# Designing a nanobody against a TipAS domain

A tryptophan sits in a loop between helices of our target, the TipAS antibiotic-recognition domain-containing protein from Eubacteriales. The binder is a nanobody, and both chains are numbered sequentially, without antibody numbering. Every structure and binding change here comes from computation, not measurement.

Target: MGEELLEVLNAAFQAGDPAGDLAQEAVKLHRQWLSYYWHSYSKEAHIGLAQMYVDDERFRAYYDQKQPGTAAFLRDAVLVFAGKKK

Starting binder: QVQLQESGGGLVQAGGSLRLSCAASGHTSSIIVVGWFRQAPGKEREFVGAILRYVDMTSYADSVKDRFTISRDNAKNTVYLEMNNLKPEDTAVYYCAALDDFFGDPTRPEAYDYWGQGTQVTVSS

Here is the predicted structure of the unmutated complex.
């Protein structure tokens, strides 16, 4: 699950559009993974978690392991998914 | 280093309620998940529920999900377990635990790095 998400996310980041189909697919994969362990989901909670990935150096390093800025790209894609960004 | 301290345990009649507290100190900024576990005499430690520190995402064991609620107060570095409609089967030592890795399985005790000392909850019939 985690490796598939990272592969899709890295490809989406190379494409450069957080609103693009590949970026939105990455967000949906991330939501699916969250739902496996966590009973409650909201777009607001998803935004908060994605922002934590940017703010926490351990999680930022995980997402940025191949490409610096990947955590921030995921956060932007989640904001698009939630209707908070263009 | 993170230290966890449970409080609020005690004796309660069946049908009653208790609220447990888990106060964290030390490098609390590293904590991502706080979990609650319980252990009855002669049994293995059992998952009760968990909450993410920074977002309102929770998970509960099926046996408690309609009766127990986990909440947090990040300003106090404290997580609460509100237990309602208590049953004799809920009698156990309750432990809070902290996990500084989001990608672990929050239902498994082996995933957690820090543990409290436990607080006894006894539910009389």
């Amino acid at each position: 699950m985690g490796e598939e998400l990272l592969e899709v996310l890295n490809a989406a980041f190379q494409a450069g559009d957080p609103a693009g189909d590949l970026a939105q697919e990455a967000v949906k994969l991330h939501r699916q993974w969250l739902s496996y362990y966590w009973h409650s989901y909201s777009k607001e909670a998803h935004i908060g978690l994605a922002q934590m990935y940017v703010d926490d150096e351990r999680f930022r390093a995980y997402y940025d392991q191949k490409q610096p800025g990947t955590a921030a790209f995921l956060r932007d894609a989640v904001l698009v998914f939630a209707g908070k960004k263009k | 280093q993170v230290q966890l301290q449970e409080s609020g345990g005690g004796l309660v009649q069946a049908g009653g309620s208790l609220r447990l507290s888990c106060a964290a100190s030390g490098h609390t900024s590293s904590i991502i998940v706080v979990g609650w576990f319980r252990q009855a005499p002669g049994k293995e430690r059992e998952f009760v529920g968990a909450i993410l520190r920074y977002v309102d995402m929770t998970s509960y064991a099926d046996s408690v999900k309609d009766r127990f609620t986990i909440s947090r107060d990040n300003a106090k570095n404290t997580v609460y377990l509100e237990m309602n409609n208590l049953k004799p089967e809920d009698t156990a030592v309750y432990y809070c635990a902290a996990l500084d890795d989001f990608f672990g399985d929050p239902t498994r005790p082996e995933a957690y790095d820090y543990w409290g000392q436990g607080t006894q909850v006894t539910v009389s019939s």

Each variant is built on the running best and compared with it. Substitutions are always in the binder, and target residues are marked as such.

## Leu52 to Met, Tyr54 to Lys

Would methionine in place of Leu52 and lysine in place of Tyr54 improve the binder? Probably, yes; both carry forward. In CDR2, flexible Met52 keeps target Trp38 and also reaches target Leu49, plausibly extending a hydrophobic patch. Lys54, like tyrosine, lies against target Met52.

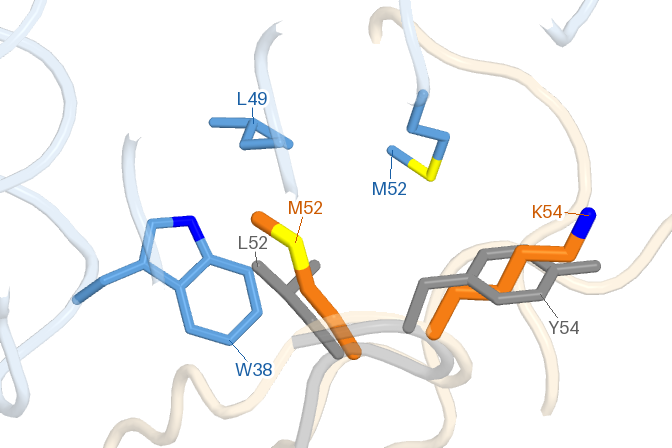
Binder Met52 and Lys54 near target Trp38, Leu49 and Met52, with old side chains gray, new ones orange and target residues blue. Dashes in these pictures mark polar contacts in a single prediction; the text counts only contacts that most of the models share.

## Ile32 to Glu, Pro106 to Thr

Is glutamate in place of Ile32, with threonine in place of Pro106, better, worse or the same? Far worse, in the prediction, with no reliable pose. CDR1's Ile32 touches target Arg58 and Phe59, and CDR3's Pro106 touches target Tyr37 and Trp38. Polar replacements may suit these aromatic surfaces poorly.

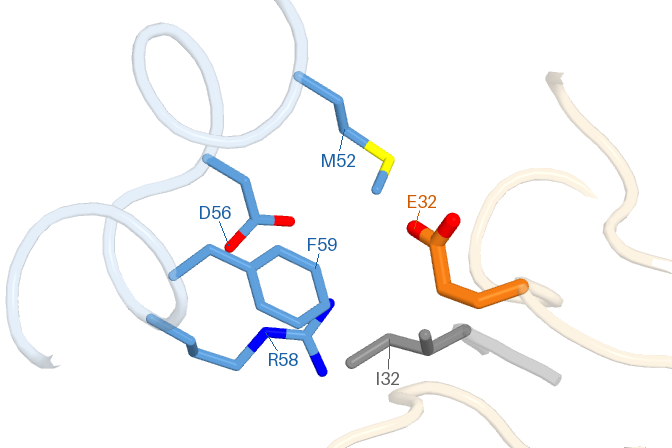
Glutamate replacing Ile32, near target Arg58 and Phe59.

## Thr58 to Ile, Asp105 to Gln

Are isoleucine in place of Thr58 and glutamine in place of Asp105 good or bad news? Neither, for predicted binding. CDR2 position 58 loses its side-chain hydrogen bond to target Ser40 but keeps backbone bonds to target His39 and Ser40. CDR3's Gln105 adds a hydrogen bond to target Tyr37, without net benefit.

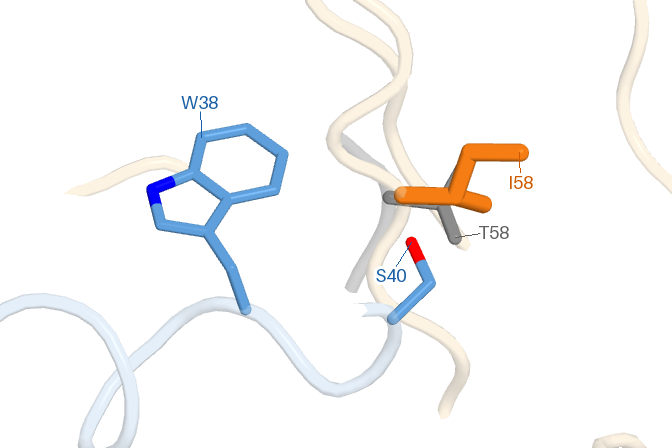
Isoleucine replacing Thr58, near target Trp38 and Ser40.

## Met52 to Phe, Met57 to Phe

Is binding preserved with phenylalanine in place of both Met52 and Met57? No, predicted binding falls sharply, and the pose is uncertain. Both CDR2 methionines contact target Trp38 and Leu49, so two rigid rings may crowd that shared space.

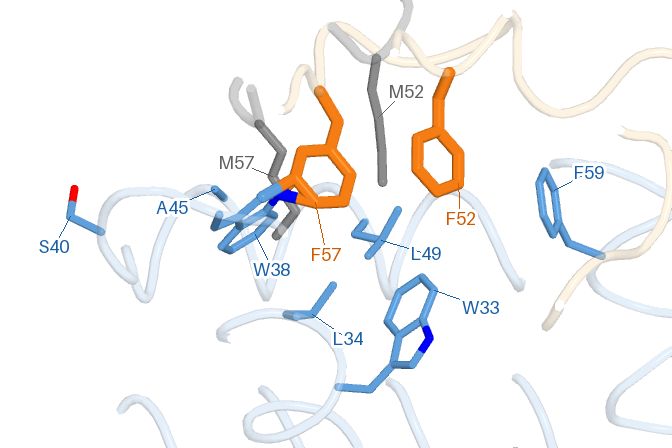
Phenylalanines replacing binder Met52 and Met57, near target Trp38 and Leu49.

## Ser30 to Ala, Val33 to Tyr

Would alanine in place of Ser30 and tyrosine in place of Val33 mature affinity? No, predicted affinity erodes, with no dependable pose. In CDR1, Ser30 bonds to target Arg58 through backbone, which alanine also offers. Suspicion therefore falls on tyrosine's bulk where Val33 meets target Trp38.

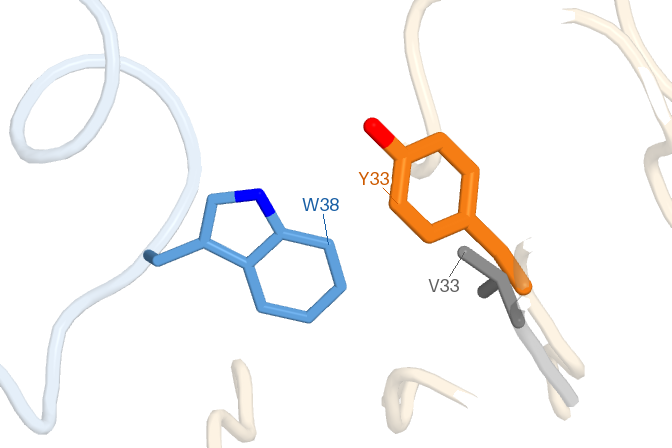
Tyrosine replacing Val33, beside target Trp38.

## Ser59 to Arg

What follows from arginine in place of Ser59? Improved predicted binding, and it carries forward. This CDR2 serine touches target Trp38 and hydrogen-bonds to the backbone of target Tyr37. Arginine keeps both, adds bonds to target His39 and the backbone of target Tyr36, and lies along target Tyr37 and His39. Its length and multiple donors likely explain the gain.

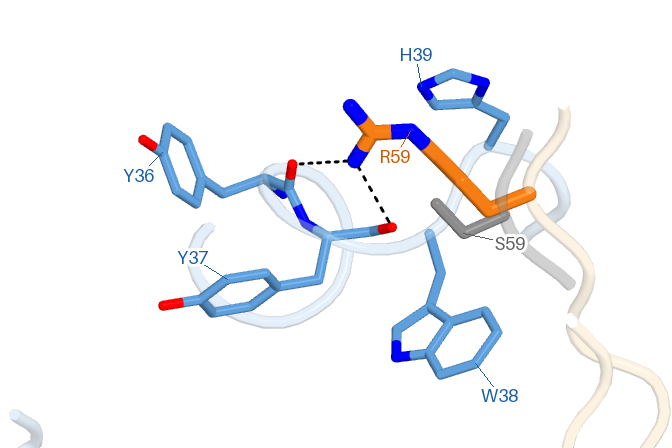
Arginine replacing Ser59, beside target Tyr36 through His39.

## Phe103 to Gln

Would glutamine in place of Phe103 improve the binder? Probably not; it looks unchanged. This CDR3 ring rests on target Trp33, Phe59 and Tyr62, whereas glutamine only grazes the last. Lys54 regains contact with target Met52, but the contacts do not clearly explain the tolerance.

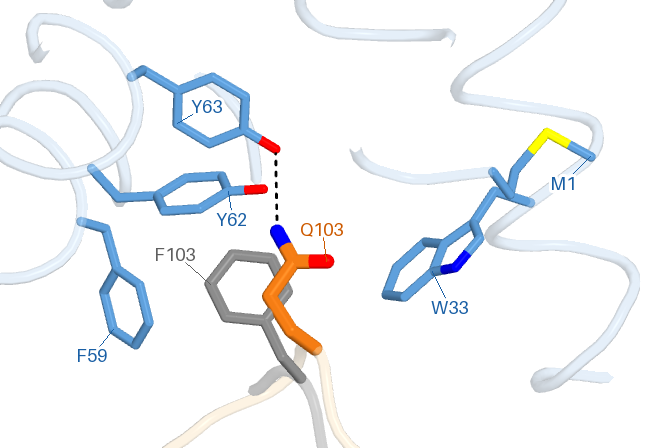
Glutamine replacing Phe103, near target Trp33, Phe59 and Tyr62.

## Val33 to Tyr, Arg59 to Ile

Is tyrosine in place of Val33, with isoleucine in place of Arg59, better, worse or the same? Predicted binding is far worse, with no trustworthy pose. Tyrosine may again crowd target Trp38, and isoleucine cannot supply arginine's side-chain hydrogen bonds.

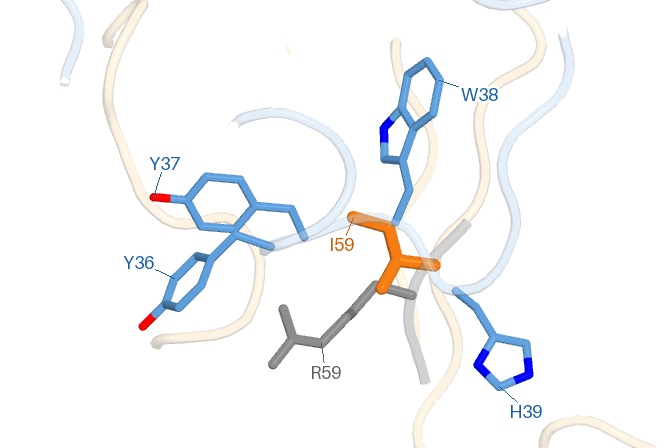
Isoleucine replacing Arg59, beside target Tyr36 through His39.

## Met57 to Val

Is valine in place of Met57 good or bad news? Very bad news for predicted binding. Methionine spans target Trp38 and Ala45, while valine reaches only the tryptophan. Arg59 also loses its bond to target Tyr36. A short, β-branched side chain apparently underfills this spot.

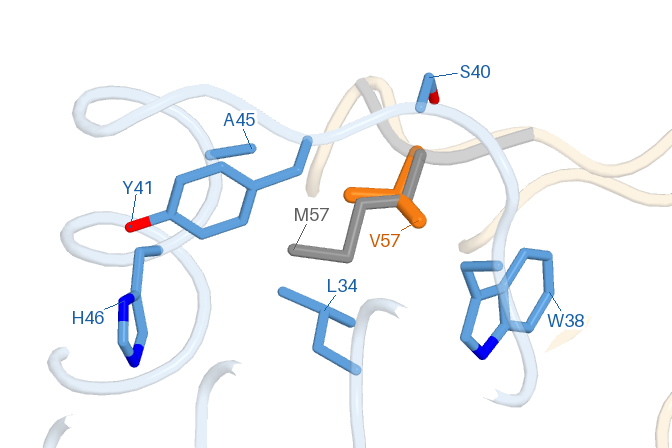
Valine replacing Met57, near target Trp38 and Ala45.

## Met52 to Leu, Arg59 to Ser

Is binding preserved with leucine in place of Met52 and serine in place of Arg59? No, predicted binding is reduced. These reversions remove arginine's extra hydrogen bonds, and binder positions 52 and 55 both lose target Leu49. Either loss could contribute.

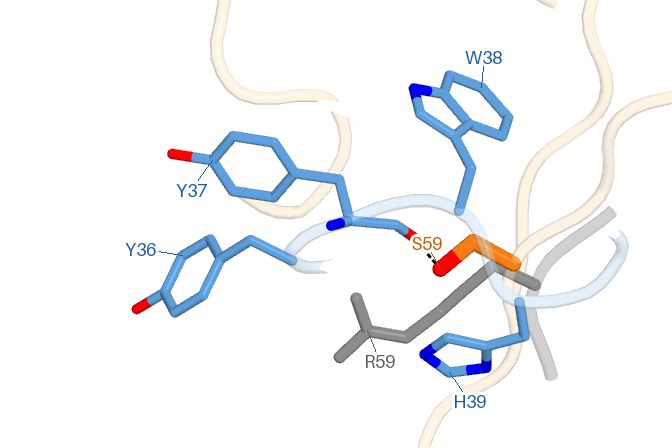
Serine replacing Arg59, beside target Tyr36 through His39.

## Val55 to Trp, Pro106 to Leu

Would tryptophan in place of Val55 and leucine in place of Pro106 mature affinity? No, predicted affinity drops steeply, and no convincing pose emerges. CDR2's Val55 sits against a helix at target Gly48 and Leu49, where tryptophan may not fit. Losing proline could also loosen CDR3 beside target Tyr37 and Trp38.

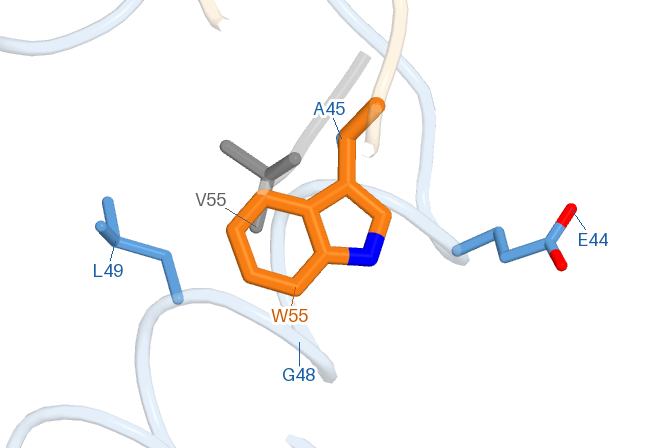
Tryptophan replacing Val55, near target Gly48 and Leu49.

## Ile51 to Met, Met57 to Leu

What follows from methionine in place of Ile51 and leucine in place of Met57? Improved predicted binding; both carry forward. CDR2 position 51 still only brushes target Trp38, and Leu57 keeps target Trp38 and Ala45. These unchanged contacts leave the gain unexplained.

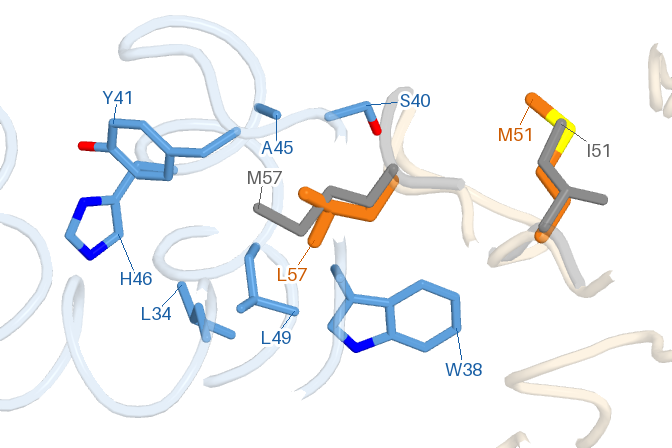
Binder Met51 and Leu57 near target Trp38 and Ala45.

## Thr58 to Val, Phe103 to Val

Would valine in place of both Thr58 and Phe103 improve the binder? Probably not; it looks worse. Val58 keeps its backbone bonds but lacks threonine's hydroxyl bond to target Ser40. Val103 loses target Trp33 and Phe59. Similar losses were tolerated separately, so the combination may matter.

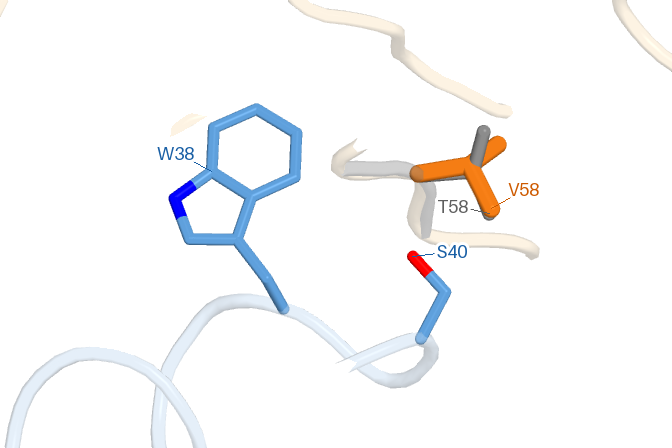
Valine replacing Thr58, near target Trp38 and Ser40.

## Asp101 to Glu, Asp105 to Gly

Is glutamate in place of Asp101, with glycine in place of Asp105, better, worse or the same? About the same, in the prediction. CDR3 position 101 has no stable target contact either way. Gly105 nearly lets go of target Tyr37, while Ile32 gains target Arg58 and binder Met52 gains target Met52.

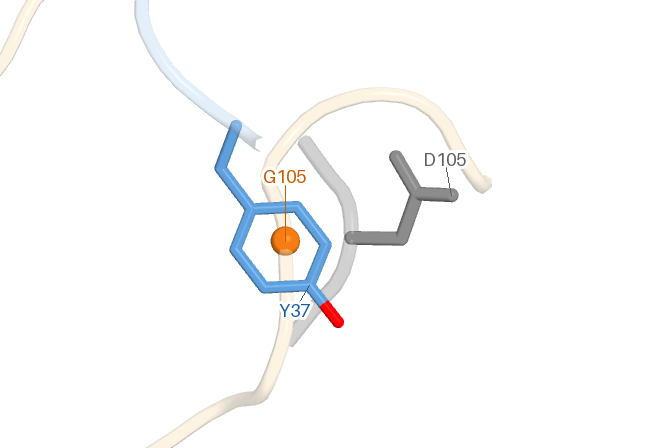
Glycine replacing Asp105, beside target Tyr37.

## Ala50 to Trp, Arg59 to Asn

Are tryptophan in place of Ala50 and asparagine in place of Arg59 good or bad news? Very bad news for predicted binding, with the pose unresolved. CDR2's little Ala50 already touches target Trp38, suggesting scant room for a ring. Asparagine is probably too short for arginine's bonding network.

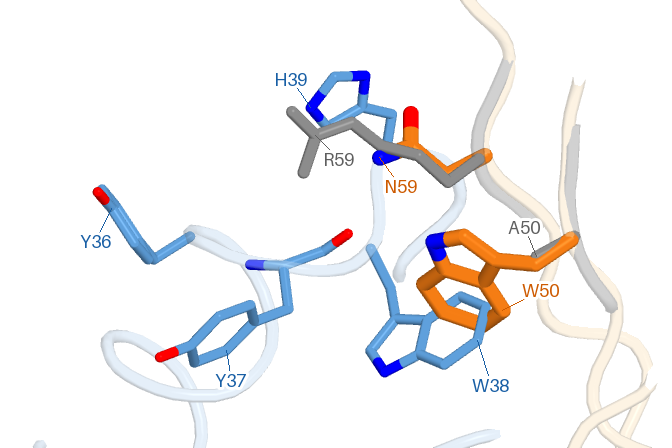
Trp50 and Asn59 laid onto the earlier design's pose, beside target Tyr36 through His39.

## Leu57 to Phe, Asp105 to Glu

Is binding preserved with phenylalanine in place of Leu57 and glutamate in place of Asp105? Yes, predicted binding is essentially preserved. Phe57 adds target Leu34, Tyr41 and Leu49 to leucine's contacts, while position 105 stays against target Tyr37. One ring evidently fits here, though broader contact brings no net gain.

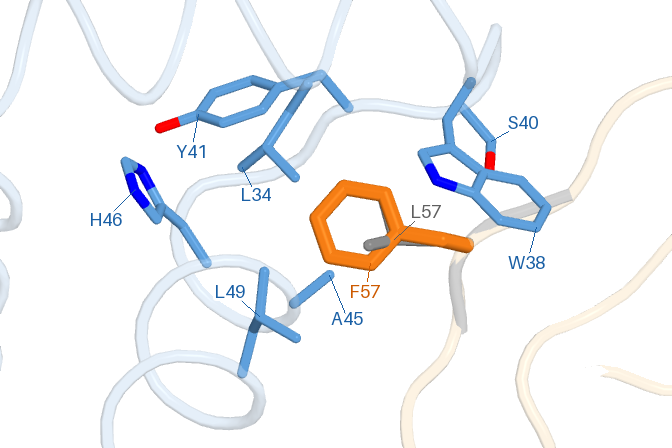
Phenylalanine replacing Leu57, among target Leu34, Trp38, Tyr41, Ala45 and Leu49.

## Ser29 to Val, Phe102 to Ile

Would valine in place of Ser29 and isoleucine in place of Phe102 mature affinity? Yes, predicted affinity rises, and both carry forward. CDR1 position 29 gives up a faint contact with target Arg58. In CDR3, Phe102 by now touches only target Tyr62, whereas isoleucine also meets target Arg58 and Phe59. It may fit this helix better, though neither substitution is tested alone.

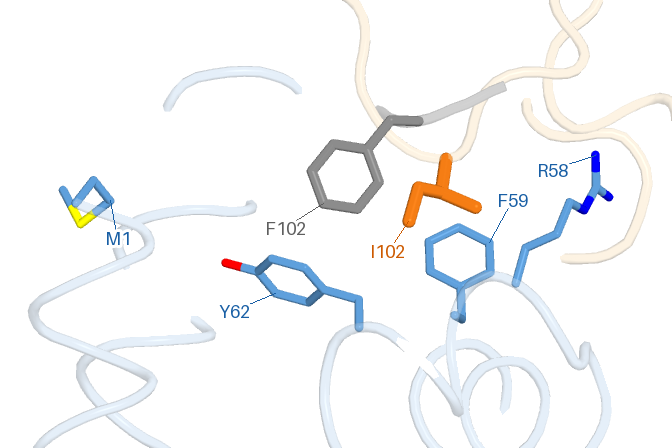
Isoleucine replacing Phe102, near target Arg58, Phe59 and Tyr62.

## Asp100 to Leu

What follows from leucine in place of Asp100? Unchanged predicted binding. This CDR3 position hydrogen-bonds to target Arg58 through its backbone both before and after, so the negative charge seems dispensable.

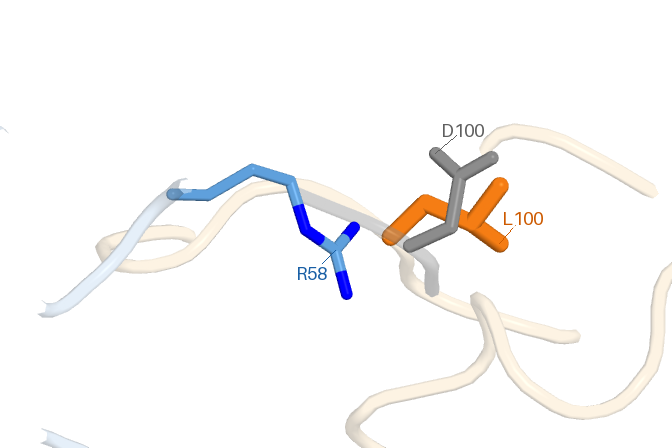
Leucine replacing Asp100, beside target Arg58.

## Ile32 to Ser, Leu57 to Met

Would serine in place of Ile32 and methionine in place of Leu57 improve the binder? Probably not; it looks worse. Serine only skims target Phe59, where isoleucine packs, and Ile102 loses target Tyr62. Met57 adds target Leu34, Lys54 gains target Met52 and Phe103 gains target Phe59, apparently without compensating.

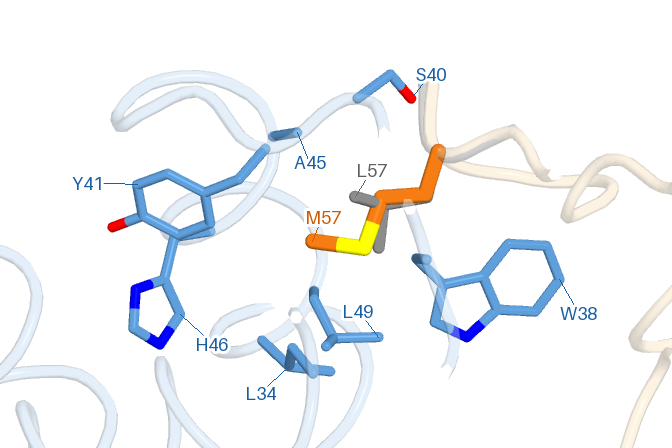
Methionine replacing Leu57, near target Leu34, Trp38 and Ala45.

## What this target wants from a binder

The best design carries Val29, Met51, Met52, Lys54, Leu57, Arg59 and Ile102. It is predicted to bind far better than the start, with a confidently modelled interface.

Final binder: QVQLQESGGGLVQAGGSLRLSCAASGHTVSIIVVGWFRQAPGKEREFVGAMMRKVDLTRYADSVKDRFTISRDNAKNTVYLEMNNLKPEDTAVYYCAALDDIFGDPTRPEAYDYWGQGTQVTVSS

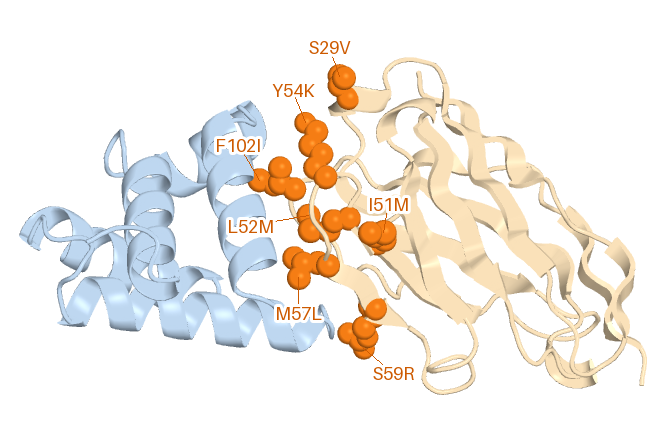
The final complex, with target pale blue, binder pale orange and side chains that differ from the start as orange spheres.

The predictions favor a close hydrophobic fit around target Trp38: small Val33 and Ala50, flexible Met52, and Pro106. Position 57 needs enough reach for target Ala45, with leucine favored and phenylalanine tolerated. Compact Val55 covers the helix alongside.

They also favor Arg59 for hydrogen bonding to target Tyr36, Tyr37 and His39, and isoleucines at 32 and 102 against target Phe59. Binder positions 30, 58 and 100 contribute backbone bonds, while 100, 101 and 105 accept other side chains.

The predictions argue against valine at 57 and against shortening Arg59. On the weaker evidence of paired substitutions, they also discourage large rings at 33, 50, 52 and 55, polar residues at 32, and replacing Pro106.